# Interface mutations in a minibinder against an EfeO-type cupredoxin-like protein

The target was an EfeO-type cupredoxin-like domain-containing protein from Azospirillum.

Target sequence: MSAAASPTLAGDDPSFIIEFNDGTMSPQRLEVPADTRFELRLVNKGRTPAEFESLPLRKEKVLAPESESFMVIKGLDPGEYPFFDDFHPEAPPAVLVAK

Starting binder sequence: EEYDEDDEEFDEDDYGVFDYNPDATRRLIRWQLNRSRRVLERAAREGIRLRRARRIYRELRRALQEEFDDYERYERLIDEQAFLLNRFRYRRLQ

Predicted starting complex, target first:
């Protein structure tokens, strides 16, 4: 009988959801804890591609239609971190607020 | 040299997809190839060689001509390419 594998700690991170839908993003203002590693779940409910893009975070993720992806964000200083959908640049940007 | 494609490292371990879908992956490859072509042509006109992005462009082109089952690898290439292209595209704002 083999010993059970050690559990990973990655699944303990706080998790937050951002939804994309053919040019809209929700929520427009997402609060996350500062100085804390967390997971962003990126859900594209639309029928066209989307892209999470944040210049201050230096993070981007292209999202297939009707898909769910994720990224890990390592602790952020308190502040506001705008993001936008690079496939729909005409839409207003949203903001991630670390506090 | 004014632009160094290697100044920042892409950390593929920070990204993932929960459920791979072959049709979705192929569609993303087509979109990424279209963006890649436009960005690589712009870089060439500026005398900037995006060597890693050109290599990934060729790999993604080859993928569309084949039946593939390594969706995780191609999703990672799509993510790395987005990083490489956007570092160049937004270089004056970052």
């Amino acid at each position: 009988m083999s010993a059970a594998a050690s559990p990973t700690l990655a699944g303990d991170d706080p998790s937050f959801i951002i939804e994309f839908n053919d040019g809209t993003m929700s929520p427009q203002r997402l609060e996350v804890p500062a100085d804390t590693r967390f997971e962003l779940r990126l859900v594209n409910k639309g029928r066209t591609p989307a892209e999470f893009e944040s210049l201050p975070l230096r993070k981007e993720k292209v999202l297939a239609p009707e898909s769910e992806s994720f990224m890990v964000i390592k602790g952020l200083d308190p502040g506001e971190y705008p993001f936008f959908d690079d496939f729909h640049p005409e839409a207003p940007p949203a903001v991630l607020v670390a506090k | 040299e004014e632009y160094d494609e290697d100044d920042e490292e892409f950390d593929e371990d920070d990204y993932g997809v929960f459920d791979y879908n072959p049709d979705a992956t192929r569609r993303l490859i087509r979109w990424q190839l279209n963006r890649s072509r436009r960005v690589l042509e712009r870089a060439a006109r500026e005398g900037i060689r995006l060597r890693r992005a050109r290599r990934i462009y060729r790999e993604l082109r080859r993928a569309l001509q084949e039946e593939f089952d390594d969706y995780e690898r191609y999703e990672r290439l799509i993510d790395e390419q987005a990083f490489l292209l956007n570092r160049f595209r937004y270089r004056r704002l970052q």

All structures were computer models, and effects on binding were predicted from them rather than measured.

## Glu8Asn/Arg35Gln/Asn86Ala

In the starting binder, Glu8 formed a salt bridge with target Arg58, Arg35 paired with target Glu51 and Asp86, and Asn86 hydrogen-bonded to target Glu51 and Glu53. Replacing all three was predicted to weaken binding greatly. The candidate could not be placed reliably on the target, possibly because two mutations withdrew partners from the same acidic patch.

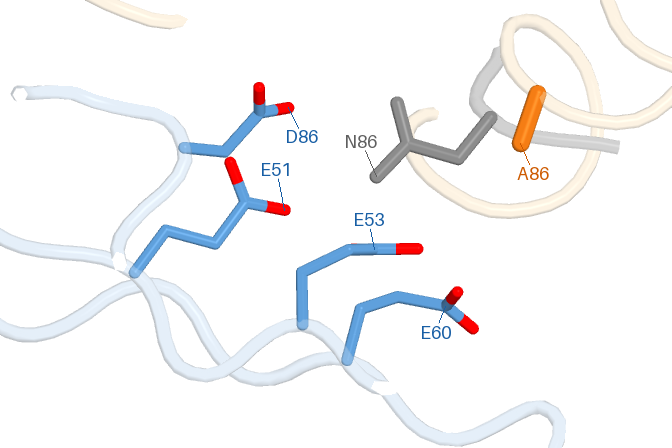
Asn86Ala overlaid on the parent pose, with the old side chain gray, the new one orange, and target Glu51, Glu53, Glu60 and Asp86 blue. Dashes in these pictures mark polar contacts in a single prediction; the text counts only contacts that most of the models share.

## Asp14Ala/Phe18Tyr/Arg87Ile

Binder Asp14 paired with target Lys59 and Lys74, Phe18 lay against target Arg41 and Glu68 through Phe70, and Arg87 bridged target Glu53 and Glu60. This candidate came out far behind in the prediction. Tyr18 added a hydrogen bond to target Glu39, but Ala14 kept only its backbone bond to target Val72, and Ile87 made no stable contact. The lost salt bridges may together have outweighed the gain.

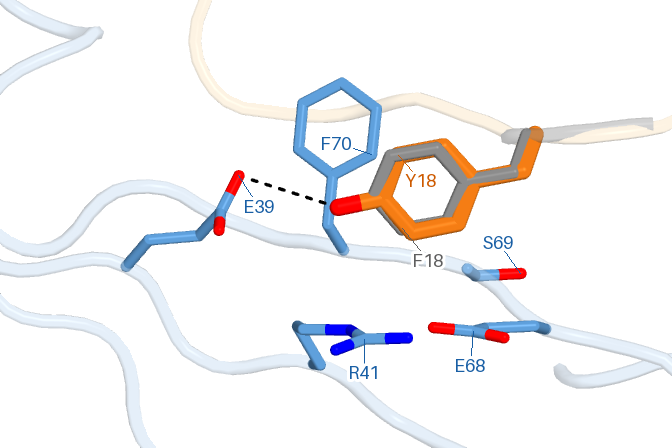
Phe18Tyr beside target Glu39, Arg41, Glu68 and Phe70.

## Val17Pro/Glu75Gln/Arg89Met

Val17, in the binder's strand, and Glu75, in its third helix, only grazed the target, whereas Arg89 paired with target Asp86. The mutations were predicted to be strongly deleterious, and no dependable complex emerged. Proline lacks an amide hydrogen and restricts the backbone, so it may have distorted the strand.

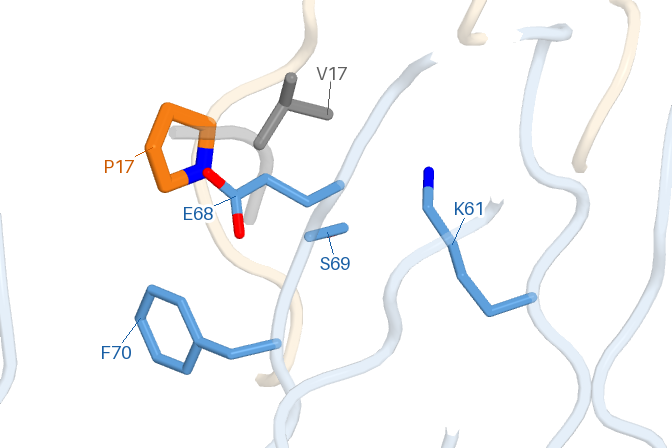
Val17Pro near target Lys61, Glu68, Ser69 and Phe70.

## Glu8Asp/Phe18Asp/Arg35Leu

These mutations shortened the partner of target Arg58, removed the ring lying on target Phe70, and replaced the arginine bridging target Glu51 and Asp86. Predicted binding was much worse, with no trustworthy pose. Lost aromatic packing and lost charge pairing were both plausible causes.

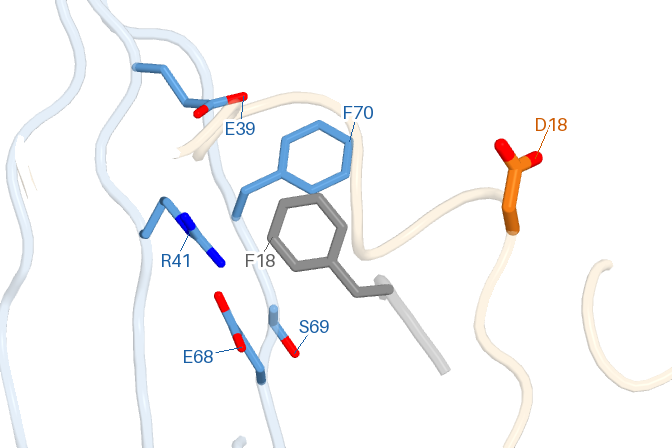
Phe18Asp superimposed on the parent pose, near target Glu39, Arg41, Glu68 and Phe70.

## Asp14Ile/Tyr15Ile/Phe18Tyr

Binder Asp14 reached target Lys59 and Lys74 from a loop. In the adjoining strand, Tyr15 rested on target Lys61 and Met71, and Phe18 on target Arg41 and Glu68 through Phe70. The candidate was predicted to bind better and became the parent sequence.

Ile14 exchanged its salt bridges for packing against target Val72 while keeping the backbone bond. Ile15 retained the tyrosine's partners, and Tyr18 hydrogen-bonded to target Glu39. Beta-branched isoleucines favor extended backbones and may have steadied the strand pairing. Phe18Tyr had also appeared in a losing candidate, so its hydrogen bond did not guarantee a gain.

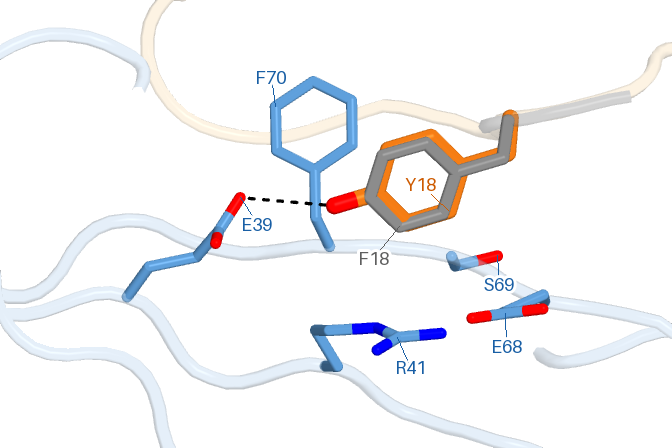
Phe18Tyr among target Glu39, Arg41, Glu68, Ser69 and Phe70.

## Val17Glu/Leu28Ala/Arg35Phe

Val17 made only glancing contact. In the binder's first helix, Leu28 nestled against target Pro49 and Val62 through Ala64, and Arg35 paired with target Glu51 and Asp86. The prediction put this candidate far behind the new parent, without a reliable binding geometry. The helix had probably lost both a hydrophobic and a charged anchor.

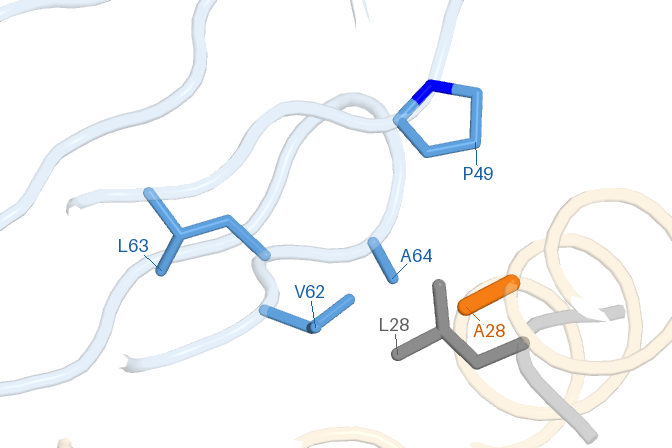
Leu28Ala facing target Pro49, Val62, Leu63 and Ala64.

## Gly16Asp/Tyr18Asp/Asn86Ala

Binder Gly16 and Tyr18 made backbone hydrogen bonds to target Phe70 and Glu68, respectively, while Asn86 bonded to target Glu51, Glu53 and Asp86. The combination was predicted to weaken binding sharply, and its placement was uncertain. Aspartate is a poor strand former, so introducing two may have undermined the backbone pairing.

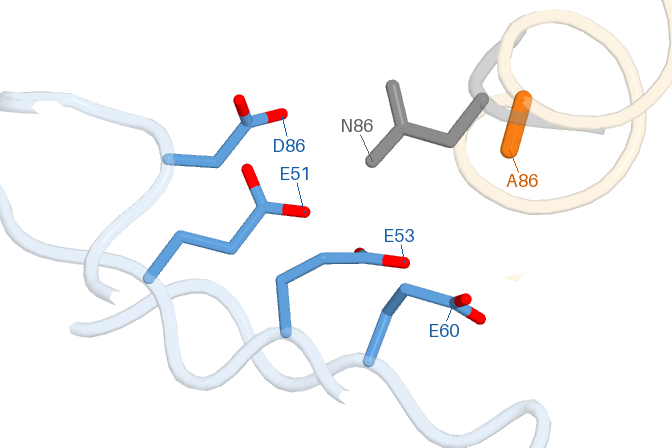
Asn86Ala laid onto the parent pose beside target Glu51, Glu53, Glu60 and Asp86.

## Glu8Asp/Val17Glu/Phe83Tyr

Glu8 paired with target Arg58, Val17 brushed the target strand around Ser69, and Phe83 leaned on target Glu60. This candidate was predicted to bind much worse. The shorter Asp8 lost its salt bridge, Glu17 remained peripheral, and Tyr83 preserved the packing. Binder Arg87 also lost its bridges to target Glu53 and Glu60, suggesting a wider disturbance of charge pairing.

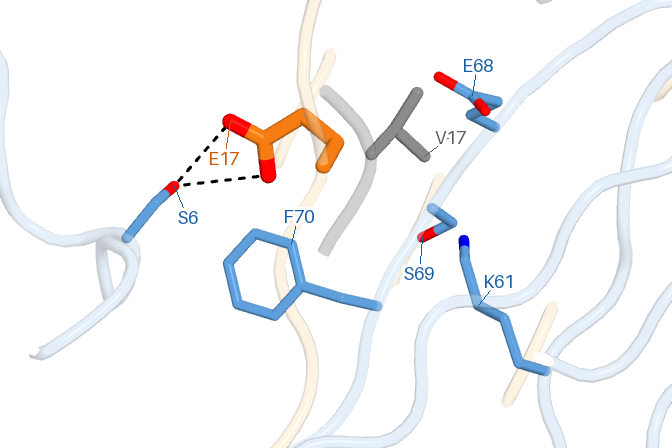
Val17Glu near target Lys61, Glu68, Ser69 and Phe70.

## Ile14Glu/Asp19Arg/Glu75Phe

Ile14 lay against target Val72, Asp19 scarcely reached target Glu68, and Glu75 formed a salt bridge with target Lys61. Together, the mutations were predicted to be beneficial, and all three entered the parent sequence.

Glu14 restored the bridges to target Lys59 and Lys74 and kept the backbone bond. Arg19 engaged target Glu68 through packing, a salt bridge and a backbone hydrogen bond, while Phe75 only skimmed target Ala64. Binder Asn21 and Ala24 gained contacts with target Glu66 and Pro65, respectively. Better charge matching at both ends of the strand was a likely explanation, although no mutation was tested alone.

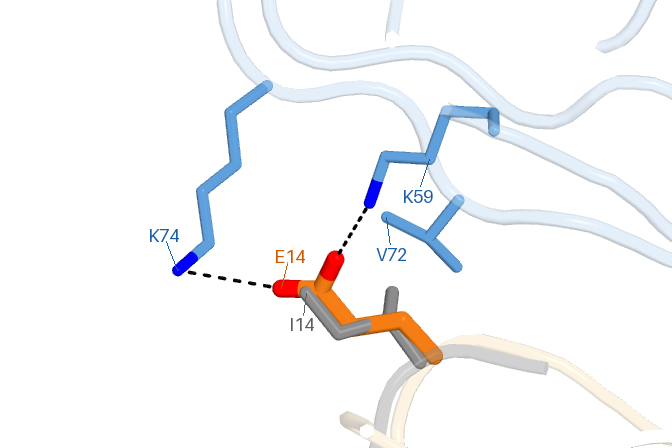
Ile14Glu with target Lys59, Val72 and Lys74.

## Val17Tyr/Phe75Tyr/Asp79Asn

Binder Val17 and Phe75 were marginal contacts, but Asp79 paired with target Lys61 and bonded to the backbone of target Val62. Predicted binding fell far below that of the updated parent. Both tyrosines stayed peripheral, and Asn79 kept the hydrogen bond without the salt bridge. Binder Glu14, Ile15 and Tyr18 also lost contacts, so a loosened strand may have compounded the missing charge.

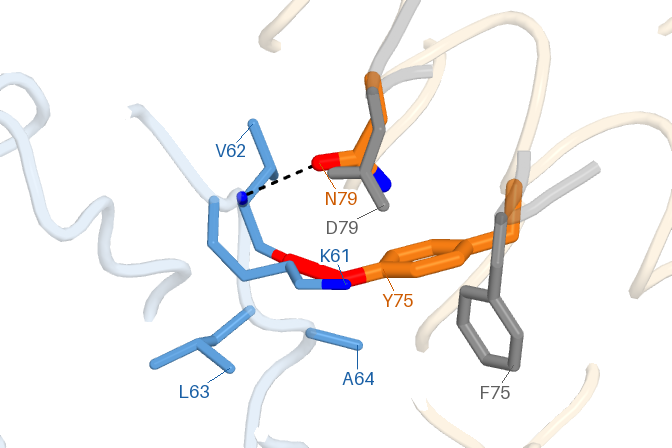
Asp79Asn and Phe75Tyr alongside target Lys61 through Ala64.

## Ile15Tyr/Arg19Asp/Gln32Ile

Ile15 contacted target Lys61 and Met71, Arg19 paired with target Glu68, and Gln32 lightly touched target Phe87. The candidate came out behind in the prediction. Tyr15 retained only target Met71, and Asp19 only its backbone bond, while Ile32 reached target Val62. Returning an acid beside target Glu68 probably contributed to the decline.

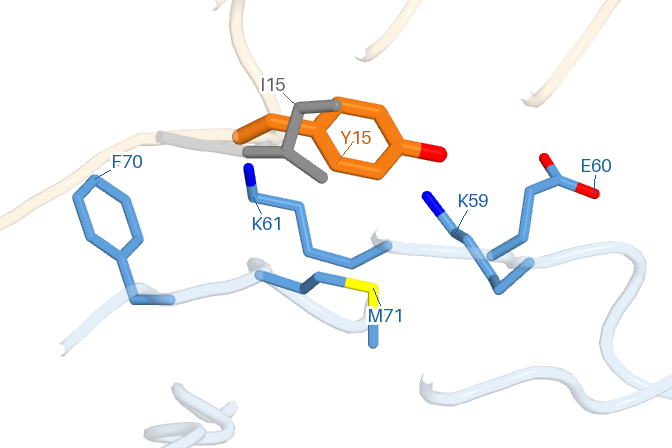
Ile15Tyr near target Lys59, Lys61 and Met71.

## Gly16Glu/Leu28Ala/Phe83Tyr

Gly16 bonded to the backbone of target Phe70, Leu28 covered target Pro49, Val62 and Ala64, and Phe83 met target Glu60. The set was predicted to be highly deleterious and gave no credible pose. A side chain at binder position 16 may have crowded the paired strands, while alanine would have left the hydrophobic patch underfilled.

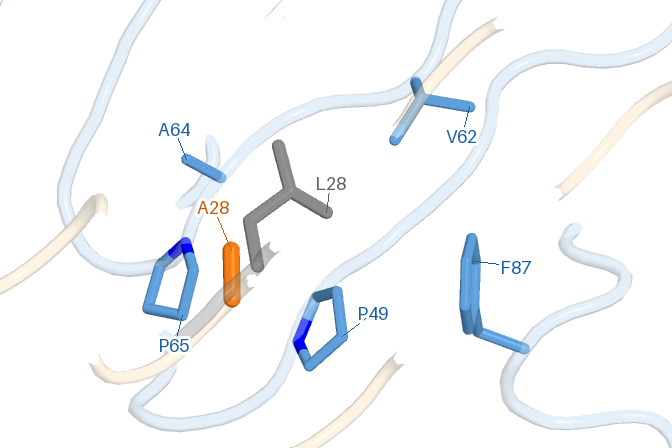
Leu28Ala amid target Pro49, Val62, Ala64, Pro65 and Phe87.

## Glu14Asp/Ile15Tyr/Tyr18Asp

Glu14 bridged target Lys59 and Lys74, Ile15 sat on target Lys61 and Met71, and Tyr18 spanned target Glu39, Arg41, Glu68 and Phe70. Much weaker binding was predicted. Asp14 and Tyr15 kept their predecessors' partners. Asp18 gained a salt bridge to target Arg41 but lost the bond to target Glu39 and much of the packing, suggesting that a charge pair could not replace the ring.

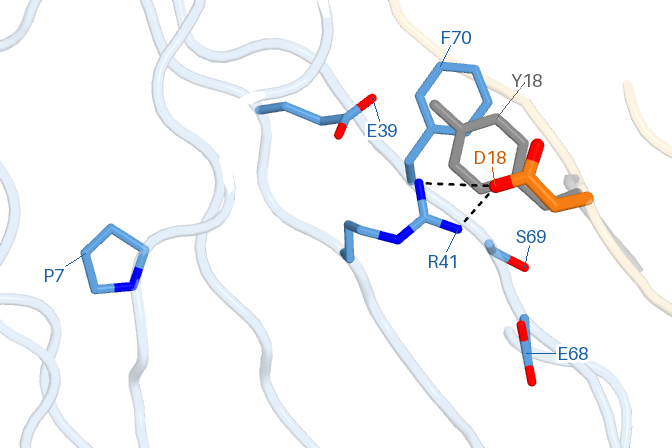
Tyr18Asp beside target Glu39, Arg41, Glu68 and Phe70.

## Leu28Glu/Glu72Met/Ile78Gln

Binder Leu28 and Ile78 converged on target Val62, whereas Glu72 had no persistent partner. This candidate was predicted to bind far worse and could not be positioned with confidence. Burying polar groups, especially a carboxylate, against that nonpolar surface was probably costly.

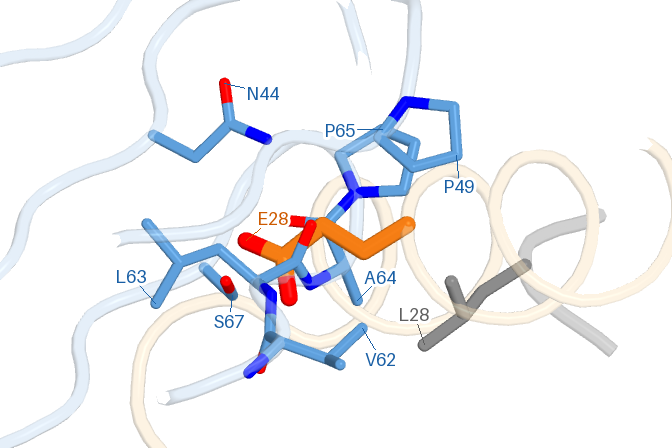
Leu28Glu overlaid on the parent pose, facing target Pro49, Val62, Leu63 and Ala64.

## Thr25Ile/Phe83His/Arg87His

Thr25 grazed target Ala64, and Phe83 rested on target Glu60. Arg87 paired with that glutamate and bonded to the backbone of target Arg58, despite their like charges. The mutations were predicted to weaken binding markedly, leaving the pose unresolved. Histidine, shorter than arginine and mostly neutral, probably could not sustain the salt bridge.

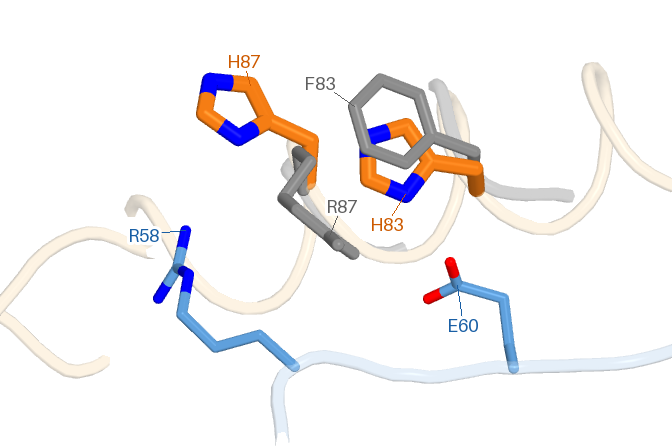
Phe83His and Arg87His superimposed on the parent pose near target Arg58 and Glu60.

## Arg27Gly/Ile78Val/Tyr90Asn

Arg27 paired with target Glu66, and Ile78 touched target Val62. Tyr90 lay on target Leu55 and Phe84 and hydrogen-bonded to target Asp86. The combination was predicted to be roughly neutral, and the parent sequence was retained. Val78 preserved its contact, but Gly27 had none and Asn90 hardly reached the target. The lost interactions may have been dispensable, or offset by a new bond from binder Asn86 to target Glu60; the contacts did not clearly explain the result.

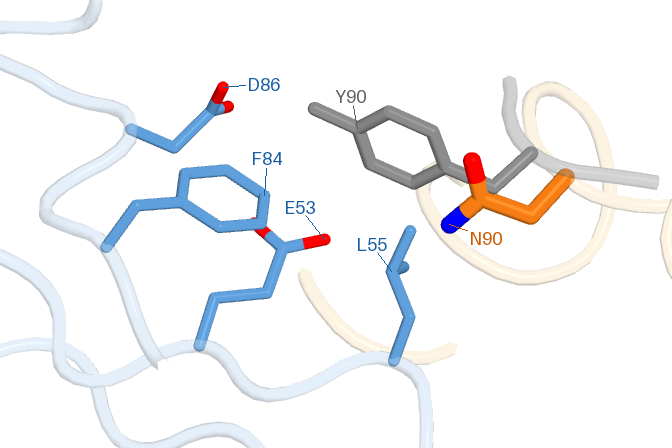
Tyr90Asn near target Glu53, Leu55, Phe84 and Asp86.

## Final sequence: Asp14Glu/Tyr15Ile/Phe18Tyr/Asp19Arg/Glu75Phe

The best design arose from Asp14Ile/Tyr15Ile/Phe18Tyr followed by Ile14Glu/Asp19Arg/Glu75Phe. It was predicted to bind far better than the starting binder, with a confidently modelled interface.

Final binder sequence: EEYDEDDEEFDEDEIGVYRYNPDATRRLIRWQLNRSRRVLERAAREGIRLRRARRIYRELRRALQEEFDDYERYFRLIDEQAFLLNRFRYRRLQ

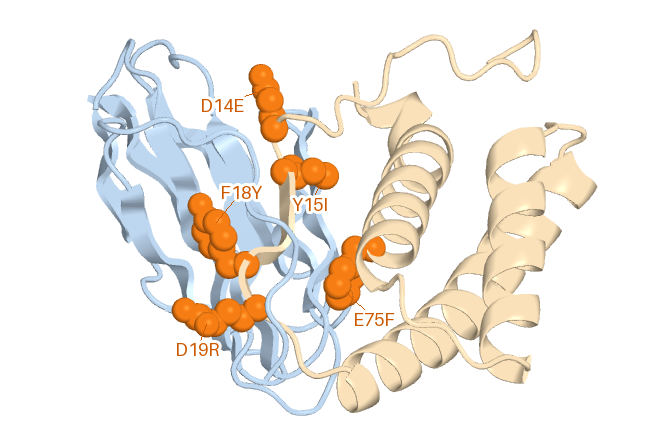
The final complex, with the target pale blue, the binder pale orange and side chains that differ from the start as orange spheres.

Because mutations were always combined, preferences at single positions remained inferences. The predictions favored a binder strand paired with the target backbone from Glu68 to Val72. Its best version carried Ile15 against target Lys61 and Met71, glycine at 16, an aromatic Tyr18 bonding to target Glu39, and Arg19 opposite target Glu68. Binder position 14 accommodated either isoleucine for packing or glutamate for the target's lysines.

On the binder's helices, the favored design kept hydrophobic Leu28 and Ile78 around target Val62, Phe83 on target Glu60, and the never-mutated Trp31 against target Pro49. Binder Arg35, Asn86, Arg87 and Arg89 supplied positive charges and hydrogen bonds to the acidic patch of target Glu51, Glu53, Glu60 and Asp86. Binder Glu8 and Asp79 complemented target Arg58 and Lys61, while binder Arg27 and Tyr90 appeared less important.

The predictions disfavored candidates with acids at binder positions 16 through 19, proline or tyrosine at 17, a small or charged residue at 28, or the loss of arginine at 35 or 87.